Reading a nanobody interface through its mutations

The target, a polysaccharide biosynthesis domain-containing protein, has this sequence: MDPKFLKLTKLDEKIYSTFRETFKELDIKLLKPDDLKSDEAKETWRPFCNQFEGLIEDFNYGTLLRLDCEKDYTEENTIFATRVQFFAVEIARNREGYNNTVFMSKSSKS

The binder, a nanobody, starts as: QVQLQESGGGLVQAGGSLRLSCAASGTTLSGAAMGWYRQAPGKEREFVAAIDFDGITAYADSVKGRFTISRDNAKNTVYLQMNSLKPEDTAVYYCAVWGISPSSNDLQFYWGQGTQVTVSS

Co-folded model of the target and the binder:
């Protein structure tokens, strides 16, 4: 299935629109750790994530998130994130065409 | 508060195996990401392995294929099975939990006290 049509949550449209309104220029093809973990980043991410409390059941559960969308879960390409952070980044990656490489790889690995 | 208790460390010959355990109290691990880090004398603490609440794992290159992280949510415990141990695996191993703070909605890292693993040549 083309990643652009994947649904991750019932609120994908809200998550994506709010994400790009809040993080207009964030490079989601290659995230830097400071994009999530610096004091400045946390001050922006906290209210963003908290708006989904009660709307997404496990909104603040701990996930692993890839930094480079073209690489797998390795030590240097993995960061701890909240579930809402994971959704925001991965929905945007799917919609903006950055996960097509991963999609093609999974299809060839059948 | 959140408390992490490691066990299973010790002295082992090269080529041997150990299994580390980390039991958590004061929080549930079912929603947490968890990991193991290690610190050898005079070196910085380094990543070993992590597992998220869905069971996705990541490993340091130096341990991939030899170490396996796993979790048992019913026992509120994370494990590290260490096989084919080498002298360079000698370190204090720390359990880490990326979990919800009891006092806030934020995820925070909680660290255990550490357990010594010594691999003799």
């Amino acid at each position: 299935m083309d990643p652009k049509f994947l649904k991750l949550t019932k609120l994908d449209e809200k998550i994506y629109s709010t994400f790009r309104e809040t993080f207009k220029e964030l490079d989601i093809k290659l995230l830097k750790p400071d994009d999530l973990k610096s004091d400045e980043a946390k001050e922006t991410w906290r209210p963003f994530c908290n708006q989904f409390e009660g709307l997404i059941e496990d909104f603040n559960y701990g996930t692993l998130l890839r930094l480079d969308c073209e690489k797998d879960y390795t030590e240097e390409n993995t960061i701890f994130a909240t579930r809402v952070q994971f959704f925001a980044v991965e929905i945007a990656r799917n919609r903006e065409g950055y996960n097509n490489t991963v999609f093609m790889s999974k299809s060839s690995k059948s | 508060q959140v408390q992490l208790q490691e066990s299973g460390g010790g002295l082992v010959q090269a080529g041997g195996s150990l299994r580390l355990s980390c039991a958590a109290s004061g929080t549930t691990l079912s929603g947490a990401a968890m990991g193991w880090y290690r610190q050898a004398p005079g070196k910085e603490r380094e990543f070993v392995a992590a597992i998220d609440f869905d069971g996705i794992t990541a490993y340091a290159d130096s341990v991939k294929g030899r170490f396996t992280i796993s979790r048992d949510n019913a026992k509120n415990t994370v494990y590290l099975q260490m096989n084919s141990l080498k002298p360079e695996d000698t370190a204090v191993y720390y359990c880490a939990v990326w979990g919800i703070s009891p006092s806030s909605n934020d995820l925070q890292f909680y660290w255990g006290q550490g357990t010594q693993v010594t691999v003799s040549s």

The site centres on the target's strand residues Gly62, Thr63, Leu64 and Phe80, flanked by Tyr73, Arg46 and Arg83. Numbering runs sequentially along each chain, without an antibody scheme. Three-letter names denote target residues unless assigned to the binder. All structures and binding changes here are computed predictions, not measurements. Each candidate mutates the best design so far and is compared with it.

Problem: Binder phenylalanine 53 lies against Tyr61 through Thr63 and Arg83, aspartate 54 pairs with Arg83, and phenylalanine 109 touches Phe80. Would phenylalanine 53 to proline, aspartate 54 to leucine and phenylalanine 109 to tyrosine compromise the hold?

Solution: Yes, severely, the prediction suggests. No reliable placement emerges, so the cause is unclear.

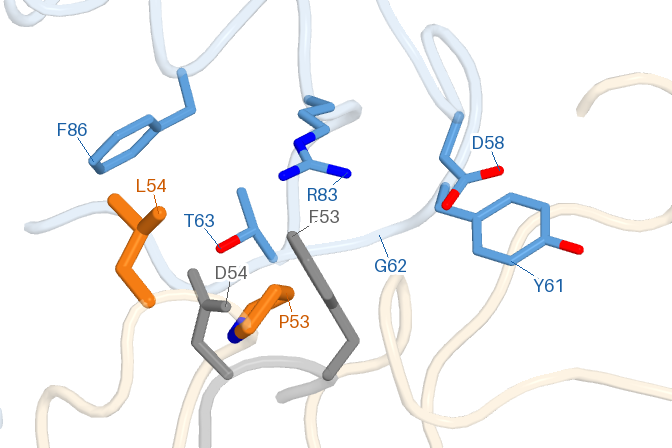
Proline 53 and leucine 54 near Gly62 and Arg83, with old side chains gray, new ones orange and target residues blue. Each close-up shows one of several predicted models, with close polar atoms joined by dashes; only those that persist from model to model count as bonds in the text.

Problem: In the same CDR2 loop, aspartate 52 touches Thr63 and hydrogen-bonds to Leu64's backbone. What do aspartate 52 to phenylalanine, phenylalanine 53 to valine and aspartate 54 to glutamate do to affinity?

Solution: They lower predicted affinity and leave the pose uncertain. Phenylalanine cannot supply aspartate's hydrogen bond, which may contribute.

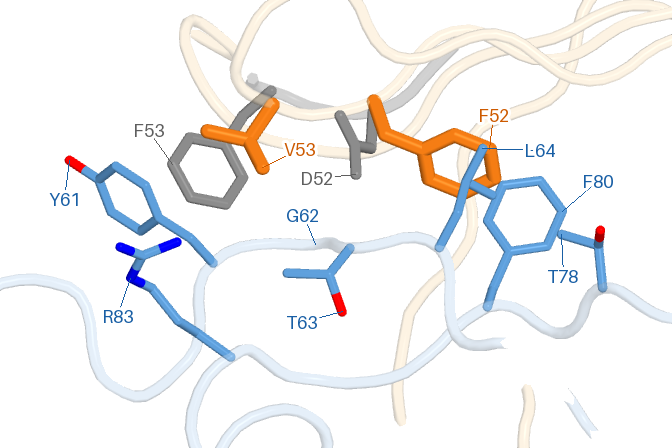
Phenylalanine 52 and valine 53, overlaid on the earlier pose near Thr63 and Leu64.

Problem: Alanine 50 sits against Leu64 and Phe80, and aspartate 106 pairs with Arg46. How would binding shift with alanine 50 to phenylalanine, aspartate 52 to tryptophan and aspartate 106 to tryptophan?

Solution: It is predicted to weaken greatly, with no dependable pose. Three large rings may crowd the interface.

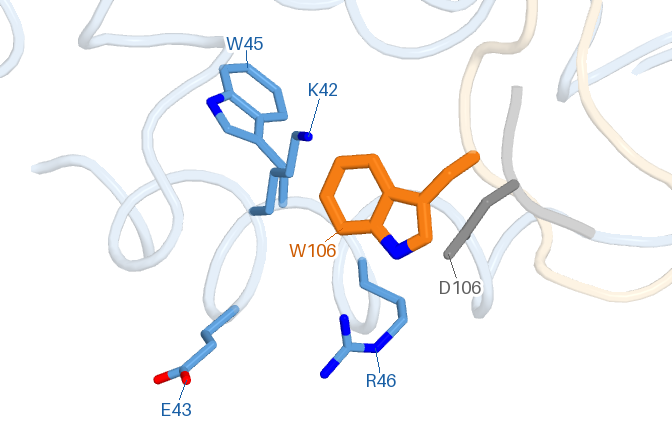
Tryptophan 106 near Lys42 and Arg46.

Problem: Leucine 107, in CDR3, only grazes Asn60, Ala81 and Thr82. Would leucine 107 to glycine loosen the hold?

Solution: Unlikely; the modelled hold tightens, and the mutation stays. Glycine merely brushes Lys42, but binder Asn105 gains a hydrogen bond to Asn50, while binder Asp54 loses its Arg83 salt bridge. A smaller, more flexible residue may let CDR3 settle better.

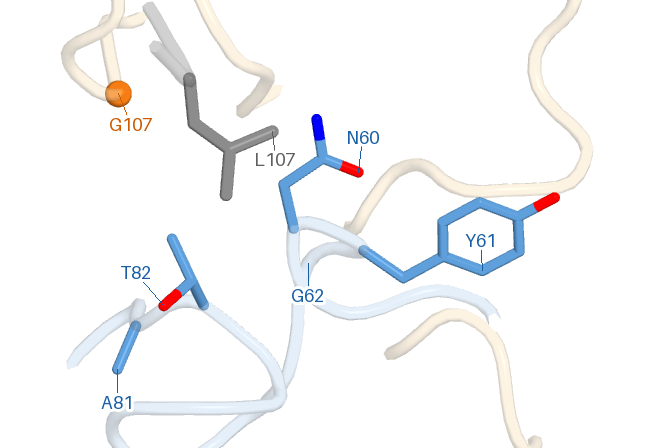
Glycine 107 with Asn60, Ala81 and Thr82.

Problem: Aspartate 52 now pairs with the target's Lys106, and the binder's aspartate 106 with Arg46. What do aspartate 52 to histidine and aspartate 106 to glutamine do to affinity?

Solution: Predicted affinity plunges, and the placement becomes unreliable. Removing two negative charges that face positive partners is a plausible cause.

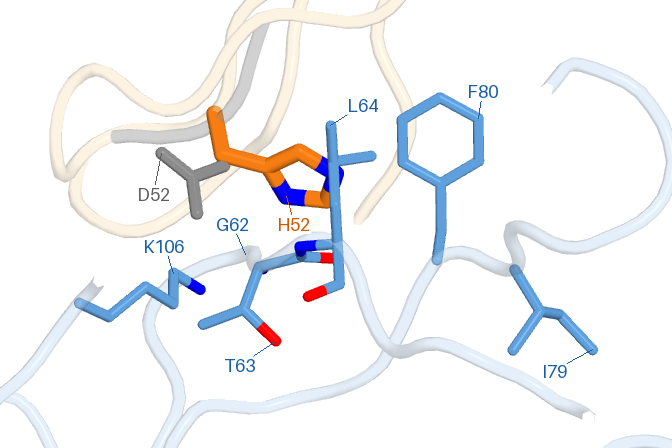
Histidine 52, overlaid on the earlier pose near Leu64 and Lys106.

Problem: Alanine 58 touches Tyr73 and Thr78, serine 101 has no lasting contact, and phenylalanine 109 meets Phe80. How would binding respond to alanine 58 to valine, serine 101 to glycine and phenylalanine 109 to proline?

Solution: It is expected to weaken. Valine adds Thr74 and Glu75, and glycine's backbone bonds to Asn60, but proline abandons Phe80. The lost aromatic packing may outweigh those gains.

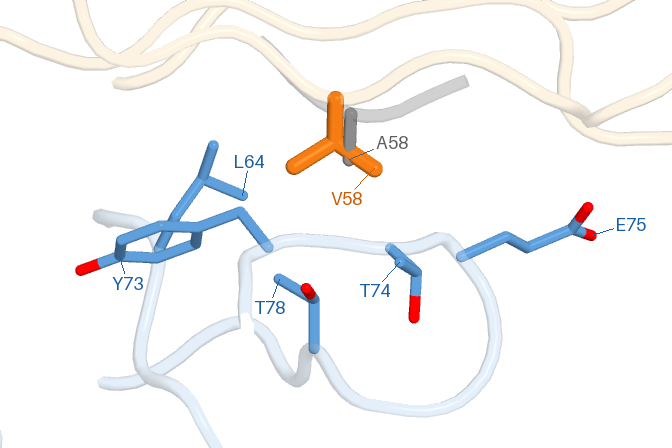
Valine 58 near Tyr73, Glu75 and Thr78.

Problem: Alanine 32, in CDR1, skims Gly62, and aspartate 54 skims Lys106. Would alanine 32 to asparagine and aspartate 54 to arginine compromise the hold?

Solution: No, the predicted hold tightens, and both carry forward. Asparagine meets Tyr61 and bonds to Gly62's backbone. Arginine hydrogen-bonds to Tyr73 and Leu64's backbone and rests on Phe86, probably profiting from its long reach.

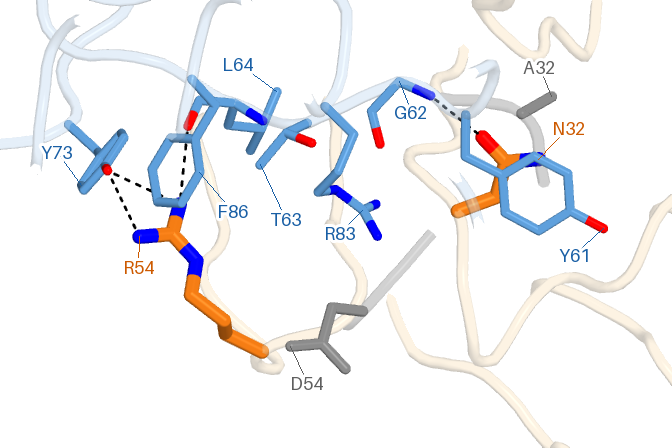
Asparagine 32 and arginine 54 near Gly62, Tyr73 and Phe86.

Problem: Asparagine 32 bonds to Gly62, while glycine 35 lightly touches Phe80 and glycine 99 grazes Asn60 and Gly62. What do asparagine 32 to aspartate, glycine 35 to proline and glycine 99 to glutamate do to affinity?

Solution: They lower it in the prediction. Proline presses on Phe80, but the Gly62 bond disappears, glutamate finds little contact, and binder Asp106 trades Arg46 for Lys42. Two new charges without partners may be costly.

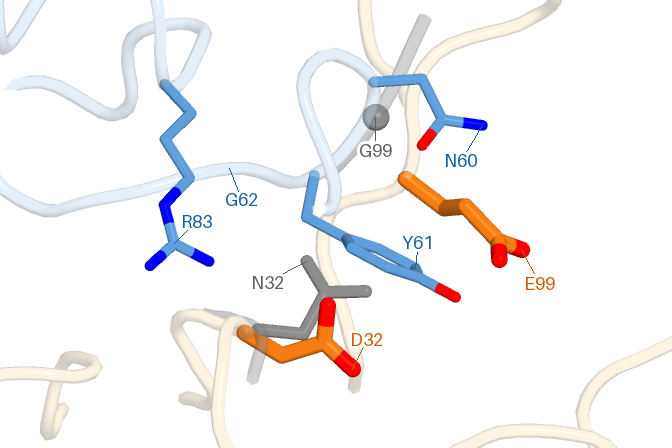
Aspartate 32 and glutamate 99 near Tyr61 and Gly62.

Problem: Alanine 33 nestles against Gly62, Thr63 and Phe80, sharing a backbone hydrogen bond with Gly62. How would binding shift with alanine 33 to arginine?

Solution: Modelled binding weakens drastically, leaving no trustworthy pose. This enclosed spot probably cannot accommodate a long, charged side chain.

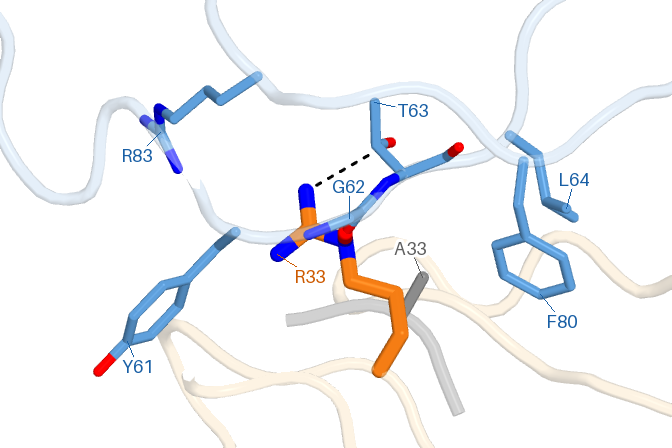
Arginine 33 near Gly62, Thr63 and Phe80.

Problem: Asparagine 32 touches Tyr61 as well as bonding to Gly62. Would asparagine 32 to valine compromise the hold?

Solution: Unlikely; the predicted hold stays about the same, and asparagine remains. Valine keeps Tyr61 without the hydrogen bond, suggesting that bond is dispensable.

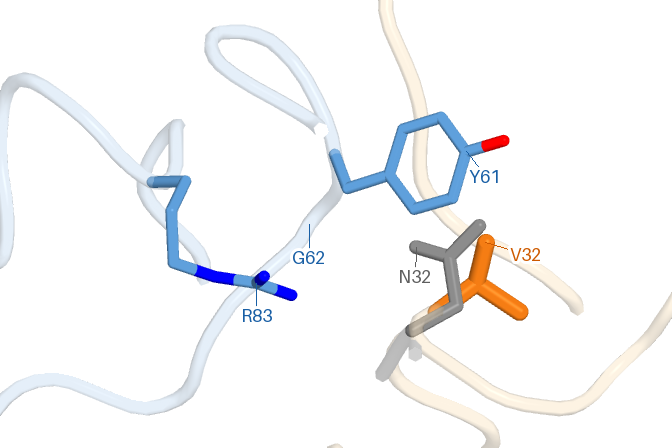
Valine 32 near Tyr61 and Gly62.

Problem: Aspartate 52 bonds to Leu64's backbone, and isoleucine 56 leans on Tyr73. What do aspartate 52 to proline and isoleucine 56 to valine do to affinity?

Solution: They cut predicted affinity sharply. Valine keeps Tyr73, but proline loses Thr63 and the Leu64 bond, and binder Arg54 loses both its hydrogen bonds. Aspartate may help organize this whole loop.

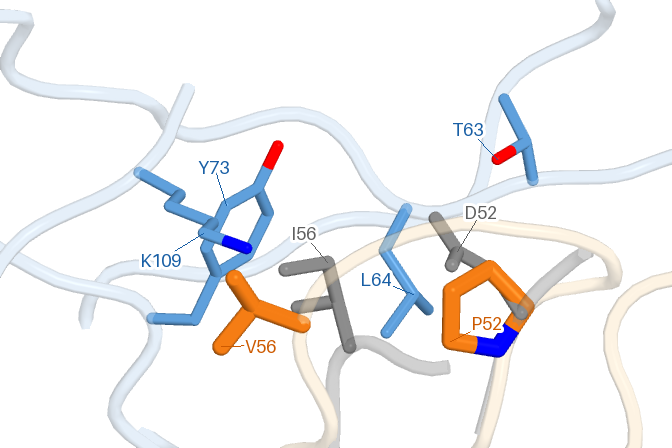
Proline 52 and valine 56 near Leu64 and Tyr73.

Problem: Alanine 33 and aspartate 52 both contact Thr63, while isoleucine 100 meets Phe59, Asn60 and Thr82. How would binding shift with alanine 33 to glutamine, aspartate 52 to tyrosine and isoleucine 100 to histidine?

Solution: It is predicted to weaken greatly. Without a credible pose, contacts cannot explain why.

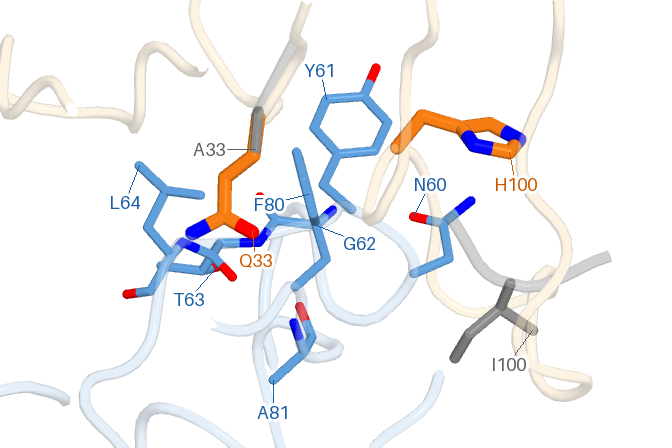
Glutamine 33 and histidine 100, overlaid on the earlier pose near Asn60 and Phe80.

Problem: Asparagine 32 meets Tyr61 and Gly62, arginine 54 reaches Leu64, Tyr73 and Phe86, and asparagine 105 touches Arg46. Would asparagine 32 to alanine, arginine 54 to asparagine and asparagine 105 to aspartate loosen the hold?

Solution: Yes, the prediction says. Aspartate gains a salt bridge with Arg46, but the shortened residues at 32 and 54 hardly reach the target, probably the greater loss.

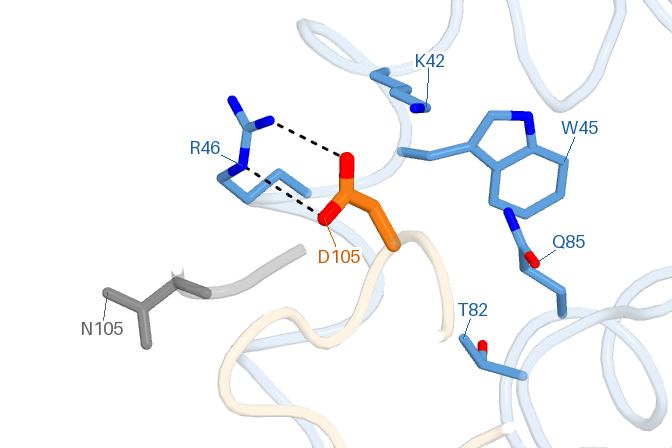
Aspartate 105 near Lys42 and Arg46, with the old binder overlaid on the new pose.

Problem: Glycine 31's backbone bonds to Arg83, phenylalanine 53 contacts Thr63 and Arg83, and asparagine 105 touches Arg46. What do glycine 31 to arginine, phenylalanine 53 to tyrosine and asparagine 105 to aspartate do to affinity?

Solution: They raise predicted affinity, and all carry forward. Arginine meets Tyr61 and pairs with Asp58, aspartate pairs with Arg46, and tyrosine keeps the old contacts. Complementary charges may explain the gain, though no mutation is isolated.

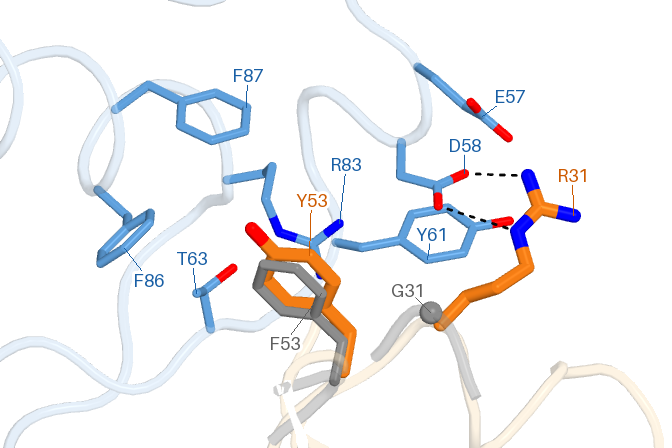
Arginine 31 and tyrosine 53 near Asp58, Tyr61 and Arg83.

Problem: Methionine 34 just brushes Phe80, and aspartate 105 pairs with Arg46. How would binding shift with methionine 34 to tryptophan and aspartate 105 to tyrosine?

Solution: Modelled binding hardly moves, and neither is kept. Tryptophan makes no lasting contact. Tyrosine spreads over Lys42, Trp45, Arg46 and Cys49, perhaps offsetting the lost salt bridge.

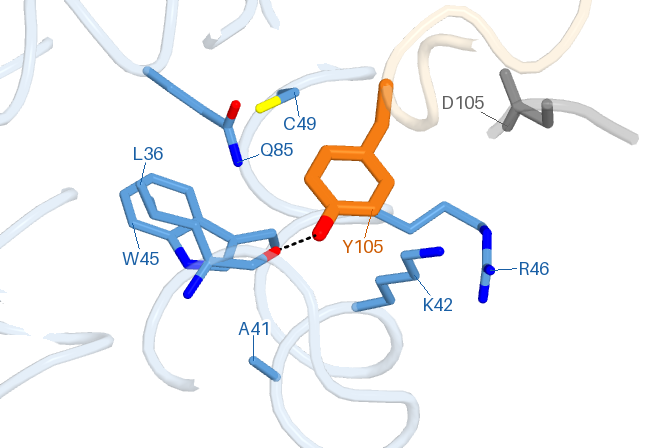
Tyrosine 105 near Trp45 and Arg46, with the old binder overlaid on the new pose.

Problem: Leucine 29 has no stable contact, alanine 33 meets Gly62, Thr63 and Phe80, and tyrosine 53 touches Thr63 and Arg83. Would leucine 29 to valine, alanine 33 to leucine and tyrosine 53 to phenylalanine compromise the hold?

Solution: No, the predicted hold tightens, and all are kept. Valine stays clear of the target, leucine extends to Leu64, and phenylalanine adds Phe86 and Phe87. Fuller hydrophobic packing probably outweighs the hydrogen bonds to Gly62 lost at positions 32 and 33.

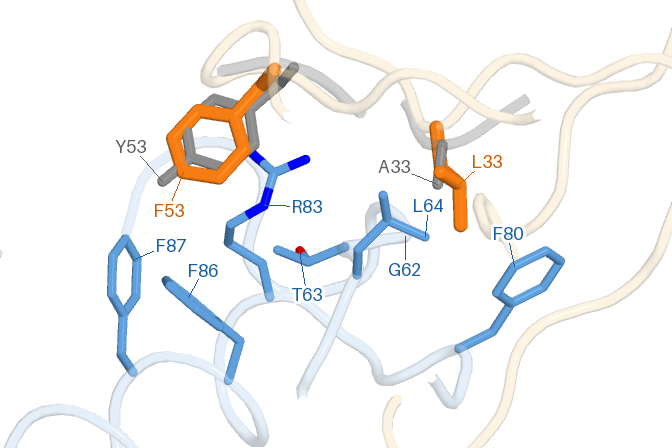
Leucine 33 and phenylalanine 53 near Leu64, Phe80 and Phe87.

Problem: Aspartate 52 bonds to Leu64, phenylalanine 53 reaches Phe86 and Phe87, and tryptophan 98 covers Gly62, Phe80 and Ala81. What do aspartate 52 to leucine, phenylalanine 53 to tyrosine and tryptophan 98 to histidine do to affinity?

Solution: Predicted affinity falls steeply, with no reliable pose. Tyrosine was tolerated earlier, so suspicion falls on the lost aspartate or the smaller ring at 98.

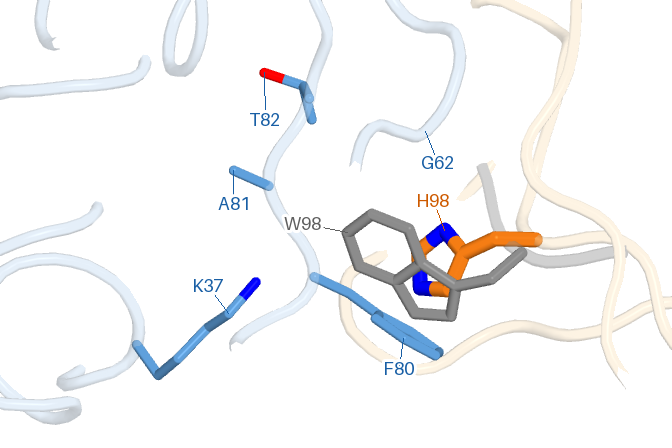
Histidine 98, overlaid on the earlier pose near Gly62 and Phe80.

Problem: Aspartate 105 pairs with Arg46, touches Lys42 and Trp45, and makes a backbone bond to Gln85. How would binding shift with aspartate 105 to glycine?

Solution: Predicted binding is roughly unchanged, and aspartate stays. Glycine's backbone bonds to Arg46 as neighbouring contacts rearrange, suggesting this side chain is optional.

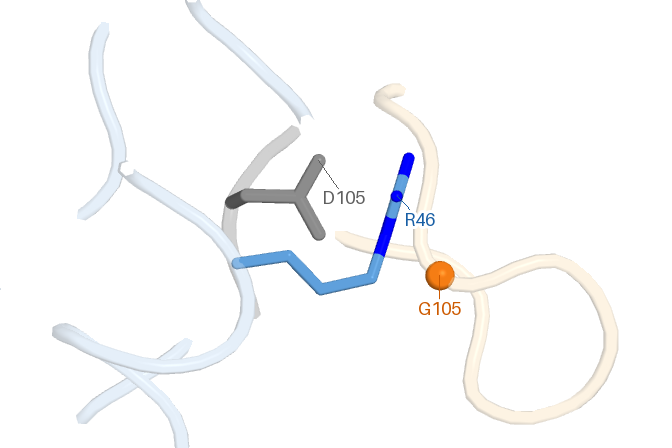
Glycine 105 near Arg46, with the old binder overlaid on the new pose.

The best design overall is the candidate that introduces leucine 33. It has a confidently modelled interface and far better predicted binding than the start: QVQLQESGGGLVQAGGSLRLSCAASGTTVSRNLMGWYRQAPGKEREFVAAIDFRGITAYADSVKGRFTISRDNAKNTVYLQMNSLKPEDTAVYYCAVWGISPSSDDGQFYWGQGTQVTVSS

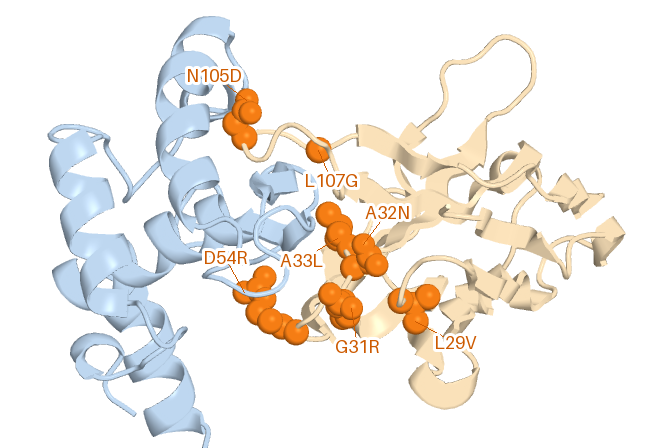
The final complex, with the target pale blue, the binder pale orange and changed side chains as orange spheres.

For this target, the predictions favor hydrophobic cover over Phe80 from binder Leu33, Trp98 and Phe109, with an aromatic ring at 53 near Thr63 and Phe86. They favor aspartate at 52 for Leu64's backbone: every replacement fares worse, though always alongside other mutations. Around this core, they favor arginine at 54 reaching Tyr73, arginine at 31 facing Asp58, aspartate at 106 near Lys37 and Lys42, and glycine at 107. Positions 32 and 105 are more forgiving. They disfavor arginine at 33 and, less certainly, bulky rings at 50 and 52 or proline in CDR2.